# Editing a helical minibinder against a Diaporthe fascin domain-containing protein

How can a small helical protein cover exposed aromatic rings without stranding the charged groups beside them? This is the problem posed by a site on a fascin domain-containing protein from Diaporthe, where short stretches of strand lie among loops. All structures and binding outcomes here come from computation rather than measurement.

Target sequence, possibly one domain of the protein: MYQYNMATDSKREDNRFDDATDAASTTCPISTPPTTAAHPEYLWNGPGSVPYPEHTFQIFQKDSGKSIAIAGDKAKLDRLGFFNSSDTHWLCVKQDGYFGFQHTETGVYLGHDGQSGIRASAPHLKQWELWTPREHPAGGYELLSPCGGSSLMVLCVDRDGSTLVRRRHGTTLWEFVKV

Starting binder: ELSEEEVRRIARELRREMLRELRRILRRGGSDEEIENIIRQGAYAFSKILKLPPREALEYAREVYREAQ

Co-folded model of the target and the binder:
Amino acid sequence: MYQYNMATDSKREDNRFDDATDAASTTCPISTPPTTAAHPEYLWNGPGSVPYPEHTFQIFQKDSGKSIAIAGDKAKLDRLGFFNSSDTHWLCVKQDGYFGFQHTETGVYLGHDGQSGIRASAPHLKQWELWTPREHPAGGYELLSPCGGSSLMVLCVDRDGSTLVRRRHGTTLWEFVKV
Amino acid sequence: ELSEEEVRRIARELRREMLRELRRILRRGGSDEEIENIIRQGAYAFSKILKLPPREALEYAREVYREAQ
């Protein structure tokens, strides 16, 4: 199971298209994707861990059909707007071992307000805009926010189903879909 | 919880949005990767909204791409 650290910066000049080639495709190649039925996210994003830097993603709450969208100086979950709204497009960047998510149209970063609130208003990637995805055995990722010392909080959805908050404990899982 | 009719309406809206975006990319000579990303994004959305297995969702999205051409 890959972590985001698989990605070097060799990005995608030719892209993974040919590196999906099975090294054991010896002579009678039955060219099928390896185990795609066992790993559905492979179909969405290609081989390797997600998210990865220098690529843009939509960030979905797992199994909900809702994705993180900028809304003024904040962010919330929104069900529609997949194709005709850049509100849900977040460029993944990497800094100091953490990821940041920059809204592609406005250039601001997904972050918190020093408490439990989530904002999308910071023009620079600083302490409050750092995230660590952690793969979860049930599939998807937790999004972890440093909160002092070695403590981490998790990005969650409030009971209204659309408000983003961070909490010390939570079960919200996220999926990334490359744009 | 969405009714079956609401699911179908949302799926039709997503299909129209996907078709429009694909045509926009094709008109400006966009790359194969841009097209593939839209197909993948559509397949994900259709799989979640229509509760389709991933391979069926991908085929549905590829059908939309064929229509856009």
């Amino acid at each position: 199971m890959y972590q985001y650290n698989m990605a070097t910066d060799s990005k995608r000049e030719d892209n993974r298209f040919d590196d999906a080639t099975d090294a054991a495709s010896t002579t009678c190649p039955i060219s099928t994707p390896p185990t795609t039925a066992a790993h559905p996210e492979y179909l969405w994003n290609g081989p390797g861990s997600v998210p990865y830097p220098e690529h843009t993603f939509q960030i979905f709450q797992k199994d909900s059909g809702k994705s993180i969208a900028i809304a003024g100086d904040k962010a919330k979950l929104d069900r529609l707007g997949f194709f005709n709204s850049s509100d849900t497009h977040w460029l993944c960047v990497k800094q100091d071992g953490y990821f940041g998510f920059q809204h592609t149209e406005t250039g601001v970063y997904l972050g918190h307000d020093g408490q439990s609130g989530i904002r999308a208003s910071a023009p620079h990637l600083k302490q409050w805009e750092l995230w660590t995805p952690r793969e979860h055995p049930a599939g998807g990722y937790e999004l972890l926010s440093p909160c002092g010392g070695s403590s981490l909080m998790v990005l969650c959805v409030d009971r209204d189903g659309s408000t983003l908050v961070r909490r010390r404990h939570g079960t919200t899982l996220w999926e990334f879909v490359k744009v | 919880e969405l009714s079956e009719e609401e699911v179908r309406r949302i799926a039709r809206e997503l299909r129209r949005e996907m078709l429009r975006e694909l045509r926009r990319i094709l008109r400006r000579g966009g790359s194969d990767e841009e097209i593939e990303n839209i197909i993948r994004q559509g397949a994900y959305a259709f799989s979640k909204i229509l509760k389709l297995p991933p391979r069926e969702a991908l085929e549905y999205a590829r059908e939309v791409y064929r229509e856009a051409q």

The binder has three helices. Helix 1 meets target F82 and F83, and helix 3 touches target W44. Helix 2 does most of the work: its Y44 lies against target W44, F60 and V177 and hydrogen-bonds to E175, while its E33 and K48 form salt bridges. Each variant is compared with the parent sequence, the best design so far, and its edits are kept only if it does better.

## E21R+R40Y+Q41E+K48D

Owing to E21R+R40Y+Q41E+K48D, the complex is predicted to weaken. No reliable pose emerges, so any explanation rests on the parent's contacts. Binder K48 pairs with target D63 and E175, and aspartate would turn that attraction into repulsion. Q41E also brings a charge toward target F83. Either could contribute.

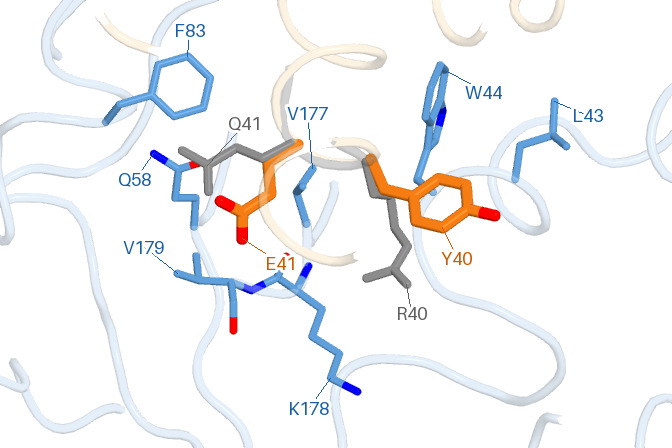
Q41E and R40Y, laid onto the earlier pose near target W44, Q58 and F83, with old side chains gray, new ones orange and target residues blue. Only one of the repeated predictions is pictured each time, with dashes for its possible hydrogen bonds; some don't hold up in repeat predictions, and the text doesn't count them.

## L2Q+E13Y+E17D+A45M

Predicted affinity for L2Q+E13Y+E17D+A45M is about the same, so the parent stays. In a shifted pose, binder Y13 and D17 hydrogen-bond to the backbone of target G81 and F83, respectively. Position 45 trades target F82 for F60 and G65, while position 2 remains peripheral. New contacts evidently need not bring a net gain.

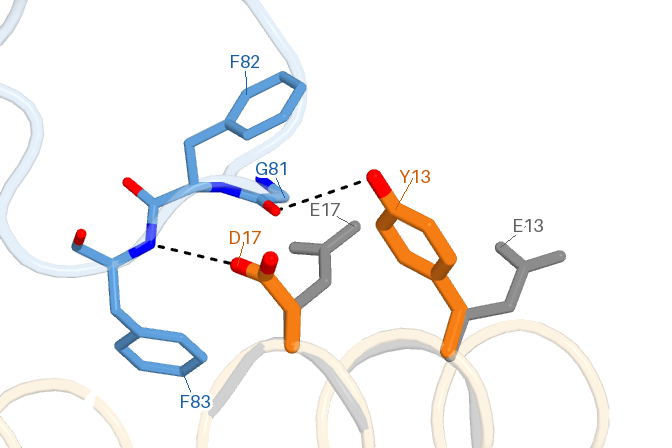
E17D and E13Y beside target G81, F82 and F83, with the old binder laid onto the new pose.

## E13K

Introducing E13K into the binder increases its predicted affinity, and this variant becomes the parent sequence. Both glutamate and lysine only graze target L80 from helix 1, so direct contacts do not explain the gain. A longer-range effect of the charge reversal is possible.

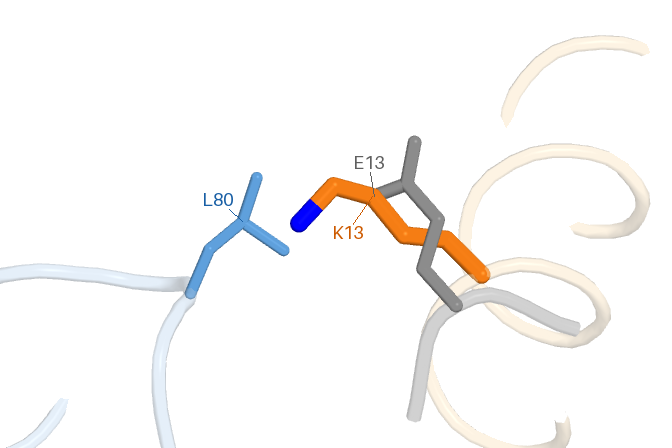
E13K beside target L80.

## M18P+R40K+Y44H+P54V

With M18P+R40K+Y44H+P54V, the modelled complex weakens greatly, and its arrangement becomes uncertain. Proline at binder position 18 probably disturbs helix 1 where it meets target F83. Histidine offers less surface than binder Y44 and may not reach target E175, while P54V alters a contact with target W44. These liabilities cannot be separated.

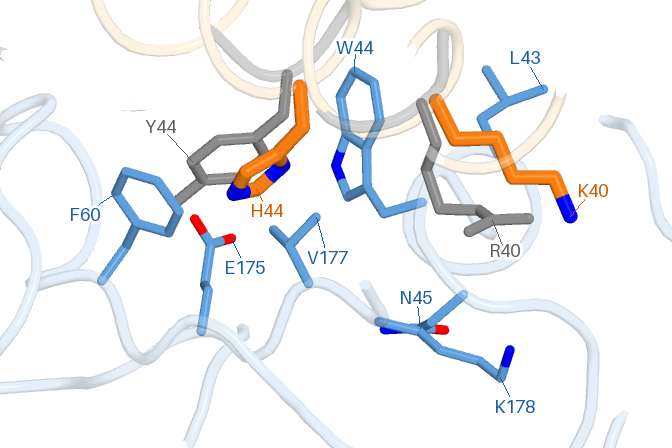
Y44H and R40K, laid onto the earlier pose near target W44, F60, E175 and K178.

## I10D+E33D+N37D+A43L

Predicted affinity for I10D+E33D+N37D+A43L is compromised, with no dependable pose. Shortening binder E33 may strain its salt bridge with target K178, and leucine may crowd target W44 where binder A43 fits. Positions 10 and 37, beside target L80 and V179, change too, leaving the cause open.

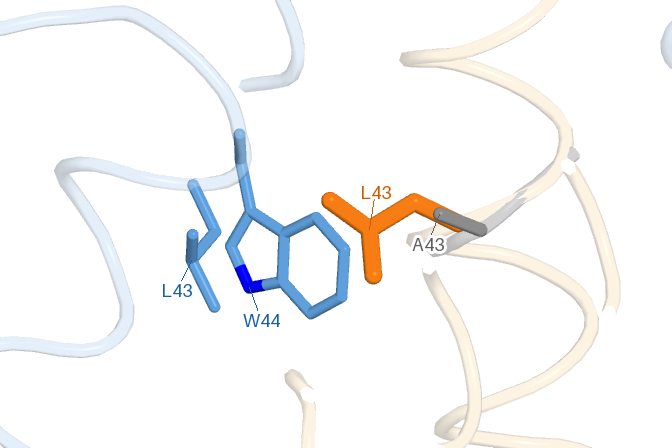
A43L, laid onto the earlier pose beside target L43 and W44.

## E21W+N37A+R40Q+A45Y

Introducing E21W+N37A+R40Q+A45Y sharply lowers the expected affinity, and the binder cannot be placed with confidence. In the parent, binder N37 touches target V179, R40 hydrogen-bonds to the backbone of target K178, and A45 rests on target F82. A rigid tyrosine at 45 may be harder to accommodate than the flexible methionine tried earlier, though it is only one suspect.

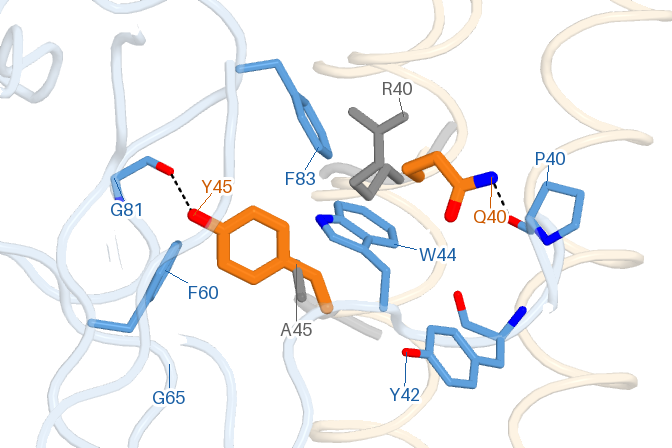
R40Q and A45Y with target residues including W44, F60, G65 and F83.

## I38A

Owing to I38A alone, the complex is expected to weaken, and its pose is unresolved. Binder I38, on helix 2, lies against target F83. Trimming it to a methyl group presumably removes nonpolar cover that this parent sequence depends on.

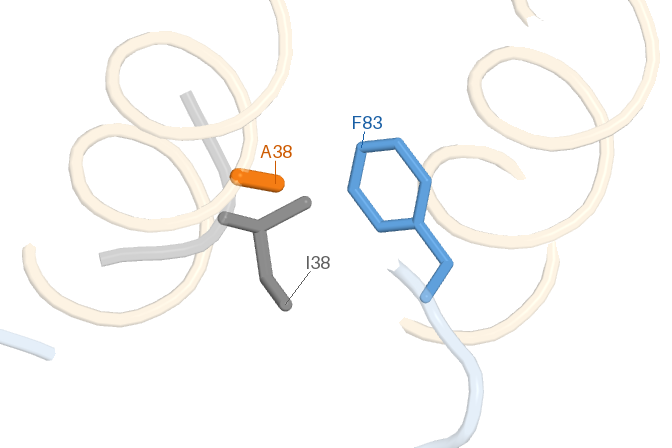
I38A beside target F83.

## I10E+A45G

Predicted affinity for I10E+A45G improves, and both edits are carried forward. The pose shifts as binder position 10 gives up a faint contact with target L80 and position 45 keeps only a light touch on target F82. Less contact does not readily explain a gain. Glycine may let helix 2 settle differently against the ring, but neither edit is tested alone.

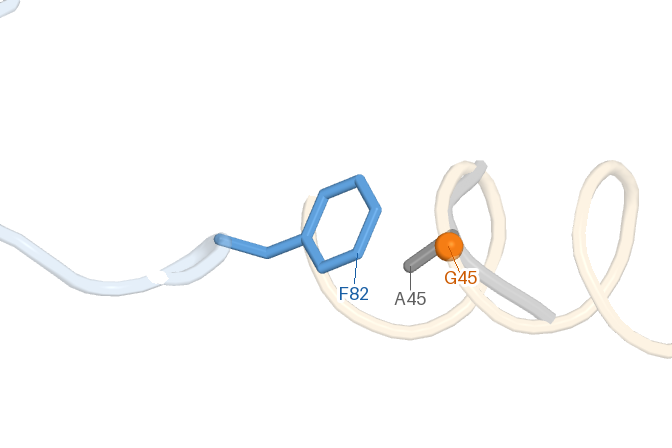
A45G beside target F82, with the old binder laid onto the new pose.

## Q41L

Introducing Q41L greatly decreases the binder's predicted affinity. The glutamine touches target F83 and V179, whereas leucine touches Q58, F60 and F83, a seemingly good match for a nonpolar side chain. However, the binder moves: its R40 loses packing against target V177 and K178, and its L58 leaves target P40. In this parent, the local fit apparently costs too much elsewhere.

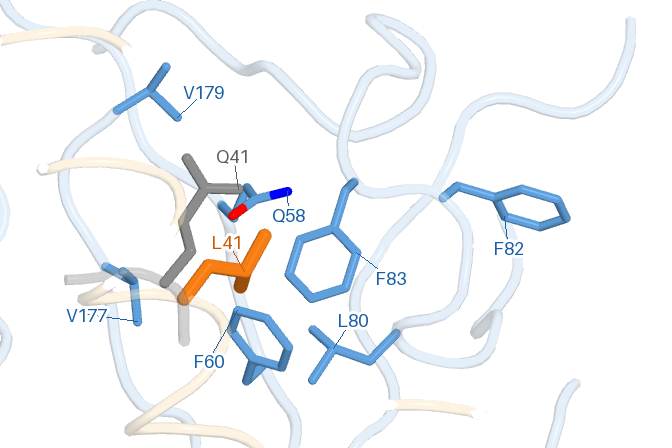
Q41L among target Q58, F60, F82, F83 and V179.

## E36F+G42M

Owing to E36F+G42M, the computed complex weakens markedly and has no well-defined pose. The original helix 2 residues make only glancing contacts, binder E36 with target T36 and binder G42 with target F83. A light contact need not mean spare room, and methionine may crowd the space that glycine leaves.

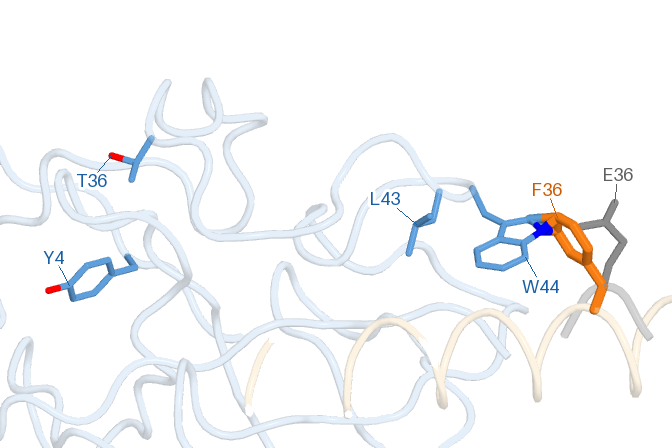
E36F with target Y4, T36, L43 and W44.

## N37D+R40N+Q41L

Predicted affinity for N37D+R40N+Q41L is greatly improved, making this the new parent sequence. Binder D37 exchanges the asparagine's contact with target V179 for a salt bridge to K178. Replacing binder R40 sacrifices packing and a backbone hydrogen bond, but removes a positive charge from beside that same lysine. In the shifted pose, binder L41 reaches target Q58, F60, F82, F83 and V177.

Elsewhere, binder E17 gains a hydrogen bond to target N84, and binder K48 gains one to the backbone of target K62 while losing its salt bridge with D63. Since Q41L alone is unfavorable, its effect depends on its neighbors. Plausibly, the better charge pairing allows a pose in which leucine fits well.

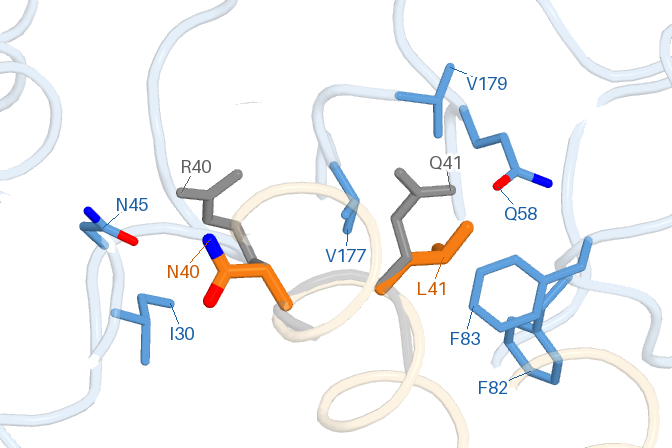
Q41L and R40N near target N45, Q58, F82, F83 and V177, with the old binder laid onto the new pose.

## Y44M

Introducing Y44M causes a large drop in predicted affinity and leaves the binding mode undetermined. Binder Y44 contacts target W44, P47, F60, F82 and V177, and hydrogen-bonds to E175. Methionine remains nonpolar but has neither the flat ring nor the hydroxyl, and both may matter.

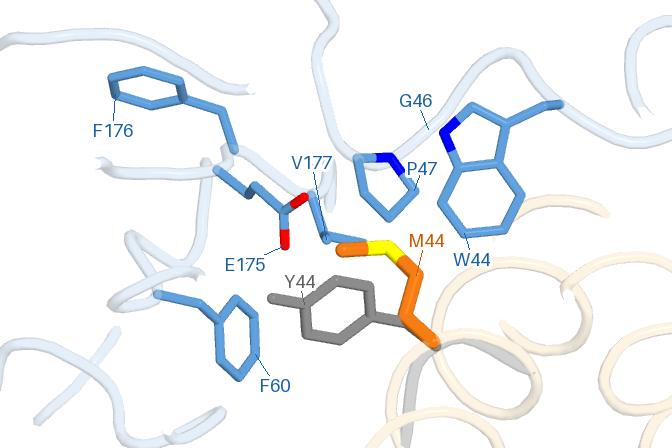
Y44M, laid onto the earlier pose among target W44, P47, F60, E175 and V177.

## E10W+E36F+D37A

With E10W+E36F+D37A, the complex is predicted to weaken substantially. Both rings find partners their predecessors lack: binder W10 meets target R79, and binder F36 meets target T36 and Y42. But A37 touches target V179 in place of the salt bridge to K178. As the pose moves, binder E17 loses target N84 and binder L41 loses target V177. Peripheral packing seems a poor exchange for these interactions.

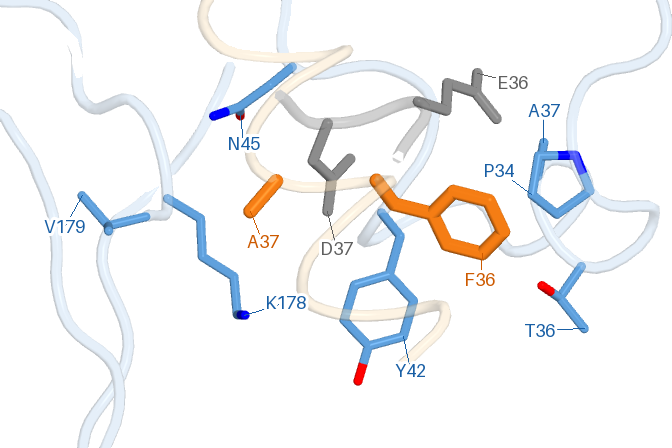
E36F and D37A near target T36, Y42, K178 and V179.

## E21H+I25L+I38A+R62K

Expected affinity for E21H+I25L+I38A+R62K is improved, and all four edits enter the parent sequence. Binder H21 lies against target F83, as the glutamate does, but a largely neutral ring may suit it better. Binder A38 only brushes F83, and positions 25 and 62 make no lasting target contact. I38A, unfavorable earlier, may be tolerable now that the pose has shifted and binder L41 also covers F83. No single edit can take the credit.

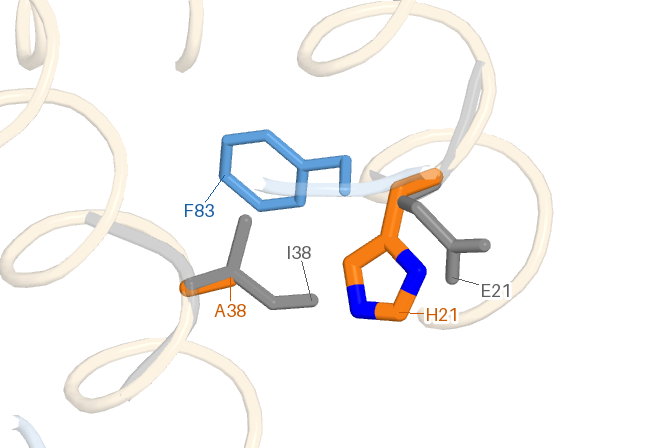
E21H and I38A beside target F83, with the old binder laid onto the new pose.

## L14V+N40V

Introducing L14V+N40V strongly reduces predicted affinity, and no trustworthy pose remains. Binder L14 spans target F82 and F83, which the shorter valine may fail to do. Binder N40 only skims target W44, so it has little direct contact to lose. Valine's branching close to the backbone could also unsettle either helix.

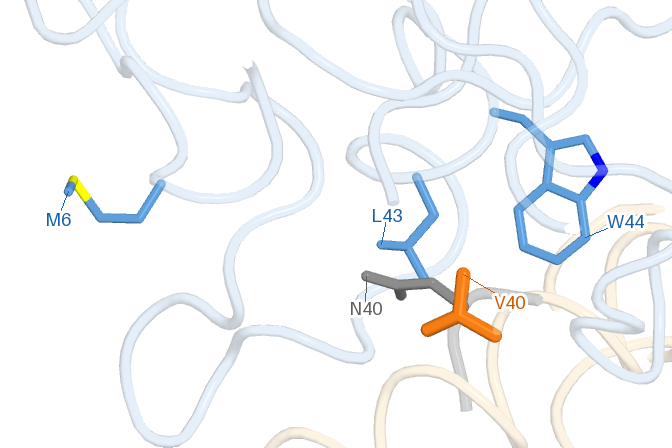
N40V near target M6, L43 and W44.

## Y44W

Owing to Y44W, the modelled complex is much weaker and its geometry doubtful. Binder Y44 fits among target P47, F60, F82 and V177 while hydrogen-bonding to E175. Tryptophan is aromatic too, but bulkier, with its donor in a different place. Together with Y44M, this suggests a need for tyrosine's particular shape and hydroxyl.

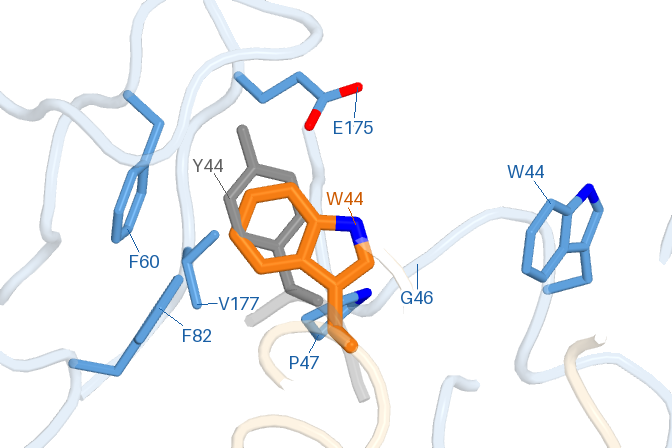
Y44W among target W44, P47, F60, F82, E175 and V177.

## M18G+D32W+G45A

Predicted affinity for M18G+D32W+G45A falls steeply, without a credible pose. M18G removes a side chain that covers target F83 and probably loosens helix 1. Binder D32 has no persistent target contact, so the role of tryptophan there is unclear. G45A restores a methyl group near target F82, but its share of the loss is unknown.

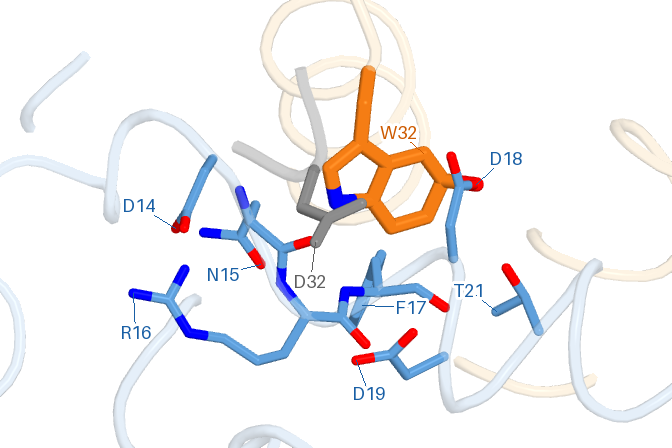
D32W with target residues including D14, R16, F17 and D18.

## The resulting design

The best design carries I10E+E13K+E21H+I25L+N37D+I38A+R40N+Q41L+A45G+R62K. It is predicted to bind far better than the starting binder, with a confidently modelled interface.

Final binder: ELSEEEVRREARKLRREMLRHLRRLLRRGGSDEEIEDAINLGAYGFSKILKLPPREALEYAKEVYREAQ

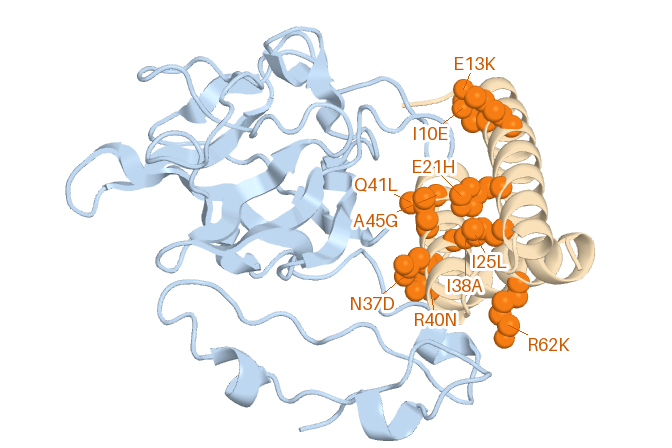
The whole final complex, with the target pale blue, the binder pale orange and side chains that differ from the start as orange spheres.

## What this target wants

The predictions favor a nonpolar center on helix 2. Binder L41 spans target F60, F82, F83 and V177, while binder Y44 combines ring packing with a hydrogen bond to target E175. Around them, binder L14, M18, H21 and I49 cover the target's F82–F83 loop, and binder A43 and P54 meet target W44. Small residues at binder positions 42, 43 and 45 appear suitable, though the evidence comes from combined edits.

At the rim, the predictions favor complementary charges: acids at binder positions 33 and 37 for target K178, and lysine at 48 for target E175. Leucine at 41 is favored only in company with D37 and N40. Lysine at 13 also helps, for reasons the contacts leave unexplained.

The clearest thing to avoid is replacing binder Y44, even with another aromatic residue. More tentatively, avoid a positive charge beside target K178, shortened or helix-breaking residues at binder positions 14 and 18, and bulky rings added merely to make more contact. Each edit needs judging in its own parent sequence, because a modelled shift in pose can change what a side chain contributes.